# Side-chain changes in a minibinder against a COQ10 START domain protein

The starting design is an 85-residue minibinder directed at the coenzyme Q-binding protein COQ10 START domain-containing protein, which it meets with its second and third helices and the loop between them. All structures and binding changes here are a model's predictions, not measurements.

Target sequence: MAHIFHEVIEPYSIEQMFSLVNDIERYPEFVPDCIATGIIRKQDNIIAAFIEVEKFGFKKSFTTLNQINEPNSIDLTLLEGPFKHLSGKWQFTTLSENQSKISFSLDFEFQNKLLDMTFTPMFKDVMINMVKAFSNRARQIY

Starting design: DLIVTDRLFDRMLDFMMRELRRRGVDYSRRQTRRAVKRFLRRMRREFRRRGYPSEPLTDDEERELIASQLFFIAEIVEEYRRRHQ

The two are predicted to dock like this:
């Protein structure tokens, strides 16, 4: 059982930040250690998407079901991957006209003790660096 | 304690030899065996620290133990390149 929480304040609207986070197919362009992404299925406000990460030659992928409440939030649940359980939430809150708060939370547990022992710290780092990459990307494109 | 059978050890050895060679590190079989033992000492320490029971690994766990050597291999490759610049 592991938990990630990361929160940032950015000088951009929630629409701008939501658009960036929800553009999953562009993640390999700027998210460290992300080598591939794709949309498996999109229907209504639900997207099934996979992310593949690589570090030190070690590759893992997982697929989430993303429930979209544009532009305020994205709820993530596990569809496929090496986890007993994974769930998360992006939340976008307007603070002022040109200032927003972006919150990311993730709860996960790997499916066996070897994965839990060896990969939990690395996965936490990858996810936190992903969140930080959106801040950098926003500065580049907005 | 982390239980590693002779068969699993051989698989770990074969994996490490192949991956080091692919990355330009020319370890002998003896050198590679020592590296696998060093990796296992580190893993056994962590296994004990987490308090996991001494049980045989599942097939999935064996595969993950073998693959987790990639983190250790990366350290070896970095050190090797530094010495042979």
């Amino acid at each position: 059982m592991a938990h990630i929480f990361h929160e940032v304040i950015e000088p951009y609207s929630i629409e701008q930040m939501f658009s960036l986070v929800n553009d999953i197919e562009r993640y390999p362009e700027f998210v460290p250690d992300c080598i591939a992404t794709g949309i498996i299925r999109k229907q209504d406000n639900i997207i099934a998407a996979f992310i593949e990460v690589e570090k030190f030659g070690f590759k893992k992928s997982f697929t989430t079901l993303n429930q979209i409440n544009e532009p305020n939030s994205i709820d993530l649940t596990l569809l496929e991957g090496p986890f007993k359980h994974l769930s998360g939430k992006w939340q976008f809150t307007t603070l002022s006209e040109n200032q927003s708060k972006i919150s990311f939370s993730l709860d996960f547990e790997f499916q066996n003790k070897l994965l839990d022992m060896t990969f939990t710290p690395m996965f936490k780092d990858v996810m936190i660096n992903m969140v930080k990459a959106f801040s950098n990307r926003a500065r580049q494109i907005y | 304690d982390l239980i590693v059978t002779d068969r699993l050890f051989d698989r770990m050895l074969d994996f490490m030899m192949r991956e080091l060679r692919r990355r330009g590190v020319d370890y002998s079989r003896r050198q590679t065996r020592r590296a696998v033992k060093r990796f296992l000492r580190r893993m056994r320490r962590e296994f004990r620290r987490r308090g996991y029971p001494s049980e045989p690994l599942t097939d999935d766990e064996e595969r993950e133990l073998i693959a987790s050597q990639l983190f250790f291999i990366a350290e070896i490759v970095e050190e090797y390149r530094r010495r042979h610049q």

The binder covers two neighbouring surfaces. Its M43, E46, F47, R50, Y52, E61, L65 and S68 gather around the largely helical target stretch from N112 to T118. Its L70 and A74 lie against target F58 and F56, in a strand and the adjoining loop, while its E64 and F71 span both surfaces.

Each round alters the reference, meaning the best design so far, and is compared with it. Changes are always in the binder and carry forward only when the variant becomes the reference.

## Round 1: Y52->Q

Y52, in the binder's loop, rests against target K113 and M117 and hydrogen-bonds to target D116. Variant Y52->Q gives a predicted loss of affinity. The model cannot place it reliably, so its contacts are unknown. Glutamine can still form hydrogen bonds, which suggests that it lacks the reach or packing surface of the ring.

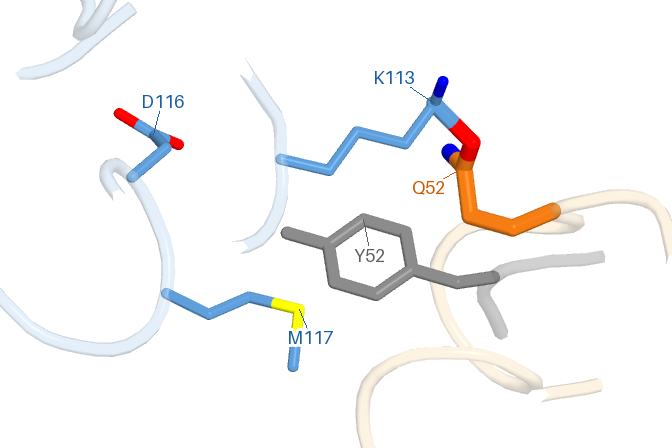
Y52->Q beside target K113, D116 and M117, with the old side chain in gray, the new one in orange and target residues in blue. Dashes in these pictures mark polar contacts in a single prediction; the description keeps to bonds found in a majority of the models.

## Round 2: E64->H

E64, in helix 3, forms a salt bridge with target K60 and touches target L115. Given E64->H, the model expects diminished binding. No dependable arrangement emerges, but histidine is mostly uncharged at neutral pH and is probably a poor substitute for a carboxylate beside lysine.

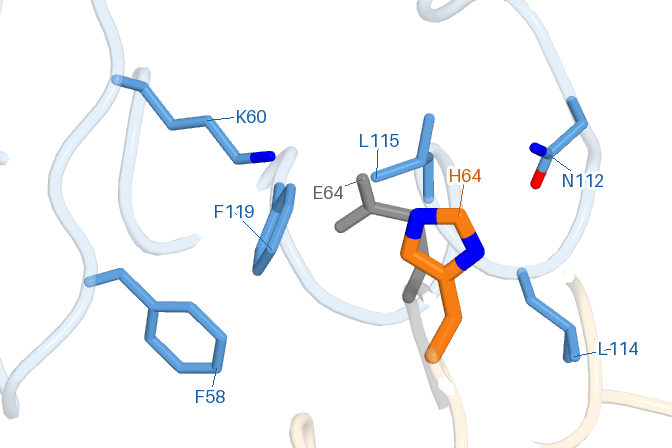
E64->H with nearby target residues, including K60, N112 and L115.

## Round 3: E46->Y/E61->N

E46, in helix 2, touches target M117. E61, in helix 3, lies against target N112, K113 and L114 and pairs with the lysine's charge. If E46->Y/E61->N is made, binding is predicted to be far poorer. The resulting complex is uncertain. Removing the salt bridge or crowding the methionine with a ring could each be responsible, and the round does not separate them.

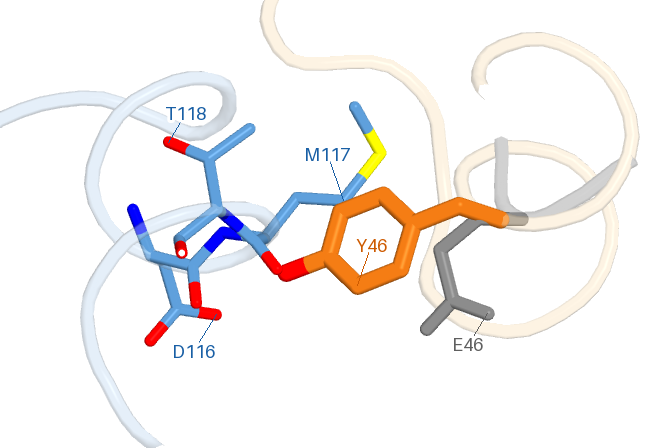
E46->Y near target D116, M117 and T118, with the variant superimposed on the reference.

## Round 4: R23->T

R23, in helix 1, only grazes target F56. Variant R23->T is predicted to be roughly level with the reference in affinity and is not adopted. Threonine makes no persistent contact with the target, and so marginal an interaction apparently costs little to give up.

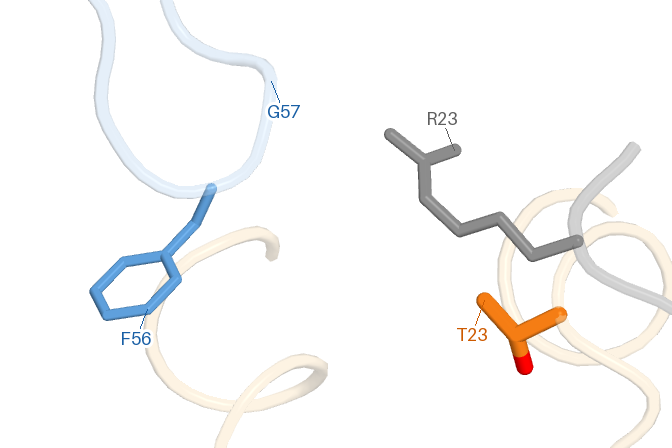
R23->T near target F56 and G57.

## Round 5: R42->Y/D60->E

R42, in helix 2, has no lasting contact with the target, and D60, in helix 3, merely brushes target N112. Given R42->Y/D60->E, the model expects weaker binding. It finds no trustworthy placement for the variant, and the sparse original contacts do not explain the loss.

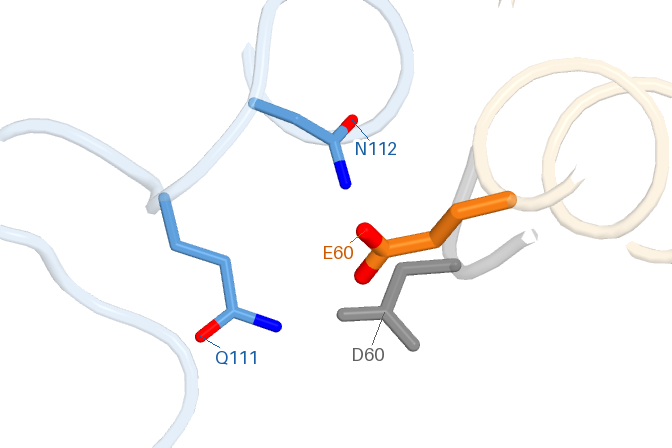
D60->E near target Q111 and N112.

## Round 6: F47->Y

F47, in helix 2, lays its ring against target K113 and M117. If F47->Y is made, binding is predicted to be better, and the variant becomes the reference.

Tyrosine preserves both contacts, and binder E55 gains a salt bridge with target K113. A ring tipped with a hydroxyl plausibly suits a site where nonpolar methionine lies beside a charged lysine. The benefit may also be indirect, through the new charge pair, since the hydroxyl shows no hydrogen bond to the target.

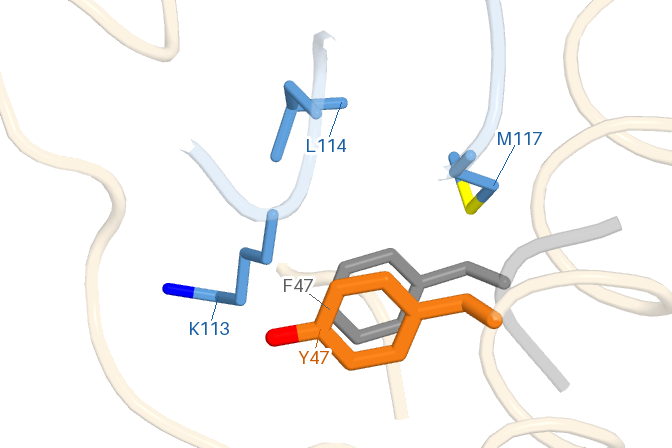
F47->Y beside target K113, L114 and M117.

## Round 7: M43->Y/R50->Y

M43 and R50, both in helix 2, contact target M117, and R50 also forms a salt bridge with target D116. Variant M43->Y/R50->Y gives a large predicted loss of affinity. Its position on the target is unresolved. Tyrosine cannot supply arginine's charge, and a rigid ring may not fit where flexible methionine does, so either change could contribute.

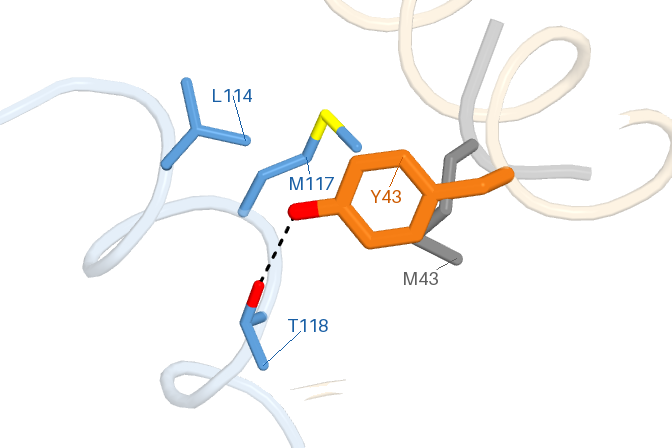
M43->Y beside target L114, M117 and T118.

## Round 8: Y52->E/A74->V

In the current reference, loop residue Y52 leans on target K113 and M117, while A74 in helix 3 touches target F56. Given Y52->E/A74->V, the model expects greatly diminished binding. No reliable contacts can be read from the variant. A penalty for removing the ring would agree with round 1, although a new negative charge near target D116 and the extra bulk of valine are also possible causes.

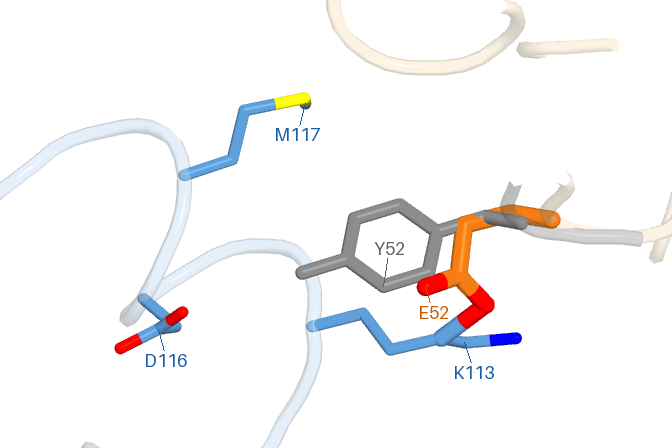
Y52->E beside target K113, D116 and M117.

## Round 9: L70->Y

L70, in helix 3, contacts the target only at F58. If L70->Y is made, binding is expected to be better, and this change joins F47->Y in the reference.

Tyrosine extends across target F56, G57 and F58. Glycine has no side chain, so the backbone between the two phenylalanines is open to approach. A broad, flat ring probably covers this surface more fully than branched leucine can.

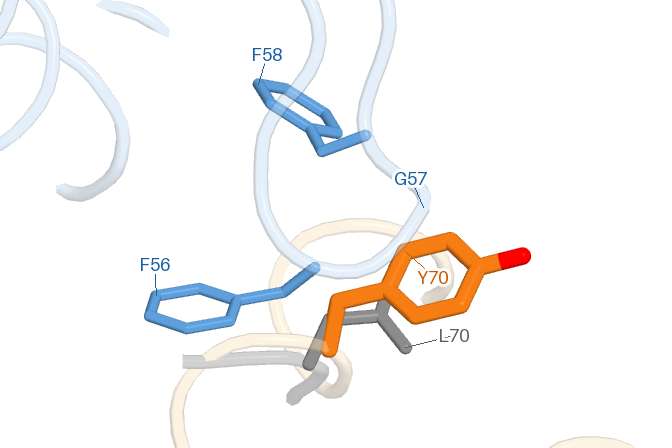
L70->Y beside target F56, G57 and F58.

## Round 10: R23->K/A74->S

R23 now hydrogen-bonds to the backbone of target F56, and A74 sits against the same residue. Variant R23->K/A74->S gives a predicted loss of affinity.

Serine retains the contact, but lysine has no stable hold on the target. The loss may reflect the missing hydrogen bond, a polar hydroxyl beside a hydrophobic ring, or both. Round 4 does not settle the question, because its reference lacks that bond.

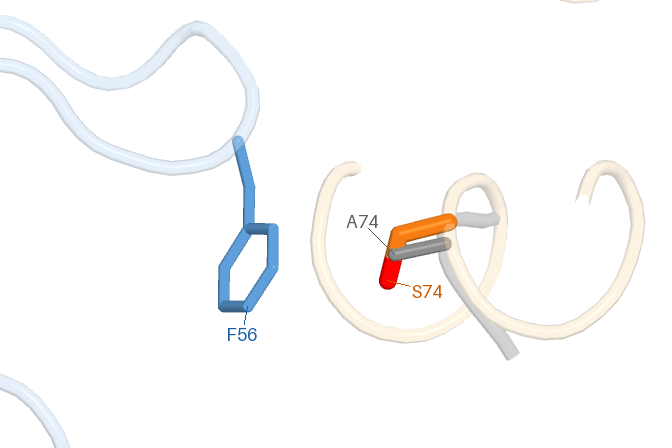
A74->S beside target F56.

## Round 11: E46->V/F71->T

E46 touches target M117, while F71 in helix 3 nestles among target F56, F58, F119 and M122. Given E46->V/F71->T, the model expects much weaker binding.

Valine still reaches target M117, but threonine keeps only target F58. Binder R23 and Y70 also let go of target F56, and binder R50 leaves target M117, although binder Y52 regains its hydrogen bond to target D116. Withdrawing a large ring from the hydrophobic cluster is the likeliest cause, but that change is not tested alone.

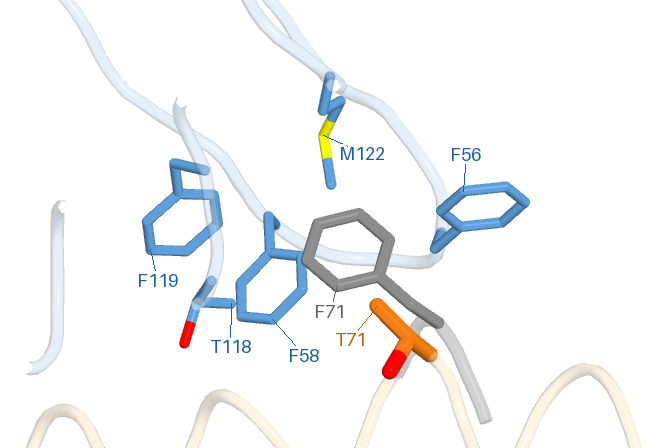
F71->T among target F56, F58, T118, F119 and M122.

## Round 12: Y70->N

Y70 covers target F56, G57 and F58. If Y70->N is made, binding is predicted to be poorer. Asparagine reaches only target F58, and binder R23 loses its hydrogen bond to the target F56 backbone. Leucine and asparagine differ in polarity yet both fall short of tyrosine, which points to the size and shape of the ring as its advantage.

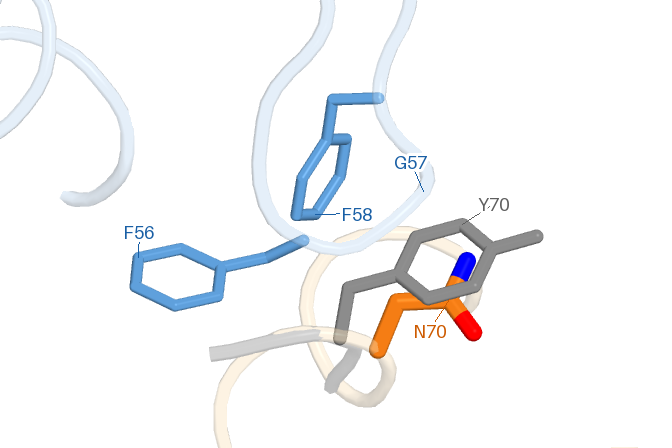
Y70->N beside target F56, G57 and F58.

## Round 13: E46->R/Y70->D

E46 lies against target M117, and Y70 spans target F56 to F58. Variant E46->R/Y70->D gives a large predicted drop in affinity.

Arginine keeps the methionine contact, whereas aspartate touches only target F58. Binder R23 loses its hydrogen bond, R50 its contact with target M117, and E64 its salt bridge with target K60. New contacts from binder Y52 to target D116 and from binder E64 to target L114 apparently do not compensate. Losing the ring probably hurts as in round 12, and the altered charges at both positions may add to the cost.

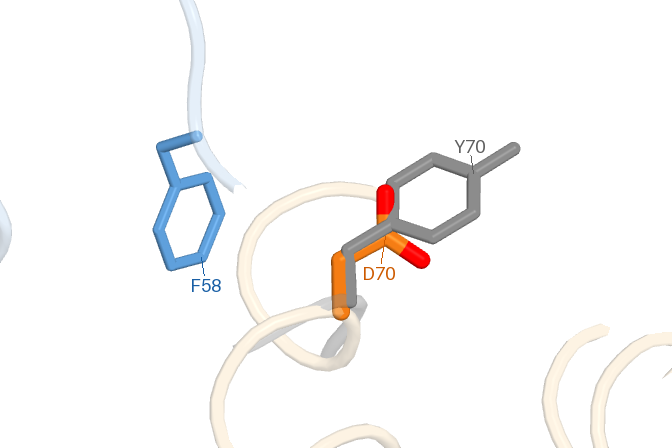
Y70->D beside target F58, with the reference binder superimposed on the variant.

## Round 14: T5->S/E61->D

T5 lies in a loop without sustained target contact. E61 rests against target N112, K113 and L114, forming a salt bridge with the lysine. Given T5->S/E61->D, the model expects improved binding, and both changes enter the reference.

Aspartate keeps the salt bridge and the contact with target L114, and it hydrogen-bonds to target N112, which binder E64 now also touches. Meanwhile, binder Y52 parts from target M117, and binder E55 from target K113. The shorter acid may position its carboxylate more favourably. Since S5 stays clear of steady contact, D61 is the more plausible source of the gain, though neither change is isolated.

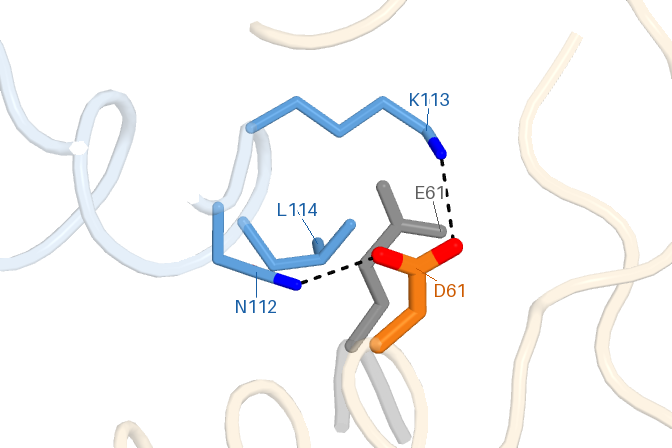
E61->D beside target N112, K113 and L114.

## Round 15: R50->D

R50 pairs with target D116 and runs alongside target M117. If R50->D is made, binding is predicted to be far poorer. The model settles on no convincing complex. Reversing the charge probably turns attraction into repulsion, while the short side chain offers the methionine little surface.

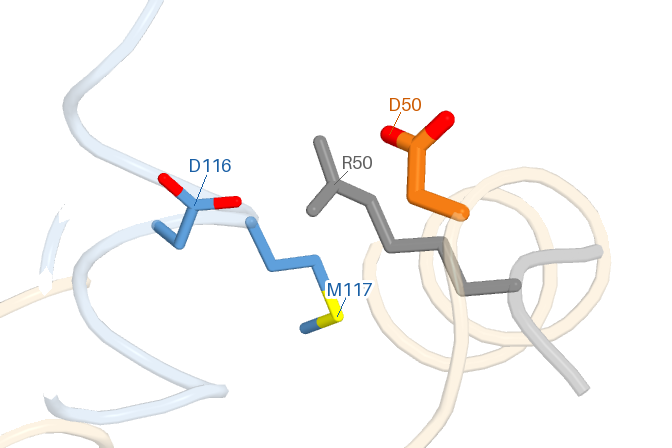
R50->D near target D116 and M117, with the variant superimposed on the reference.

## Round 16: E64->Q

E64 forms a salt bridge with target K60 and touches target N112 and L115. Variant E64->Q gives a predicted loss of affinity.

Glutamine preserves both packing contacts but loses the salt bridge. The loss comes despite new hydrogen bonds from binder D60 and S68 to target N112 and T118, respectively, and renewed contact between binder Y52 and target M117. Glutamine is nearly the same shape as glutamate, so this result and round 2 together suggest that the position needs a negative charge.

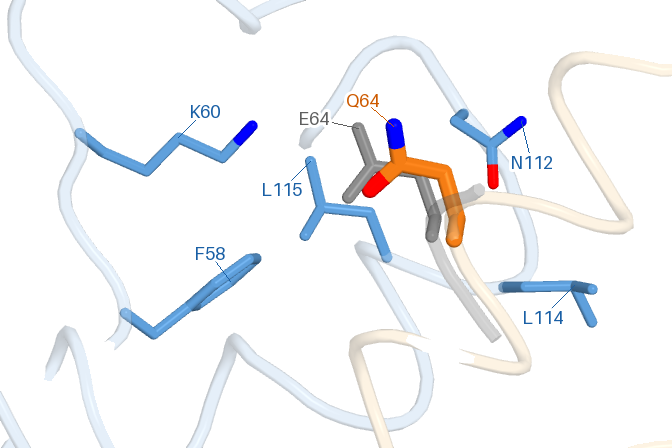
E64->Q with nearby target residues, including K60, N112 and L115.

## The design with T5->S/F47->Y/E61->D/L70->Y

The best design in the series is the reference established in round 14, which is predicted to bind far better than the starting design and has a confidently modelled interface.

Final design: DLIVSDRLFDRMLDFMMRELRRRGVDYSRRQTRRAVKRFLRRMRREYRRRGYPSEPLTDDDERELIASQYFFIAEIVEEYRRRHQ

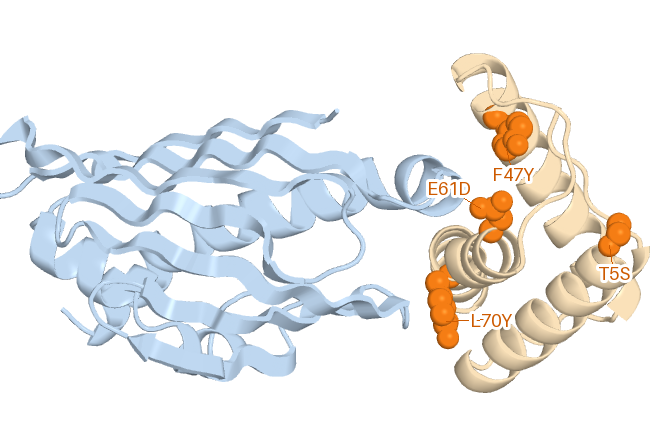
The final complex, with the target in pale blue, the binder in pale orange and the side chains that differ from the start as orange spheres.

## What the target wants from a binder

Around target F56 and F58, the predictions favour aromatic side chains: tyrosine at binder position 70 to lie across the loop, and phenylalanine at 71 to reach target F119 and M122 as well. Small polar residues at these positions are best avoided. Binder A74 and R23 complete this patch, although the support for keeping them, like that for F71, comes from paired changes.

Around target K113 and M117, the predictions favour tyrosines at binder positions 47 and 52. Binder M43 and E46 also flank the methionine, and variants replacing them fare poorly, but always alongside a second change. Binder L65, A67 and S68 make contacts whose importance is untested.

Finally, the predictions favour complementary charges: arginine at binder position 50 for target D116, glutamate at 64 for target K60, and an acid at 61, probably best as aspartate, for target K113. Every variant that neutralises or reverses one of these binder charges is predicted to bind more weakly, even where it gains contacts elsewhere.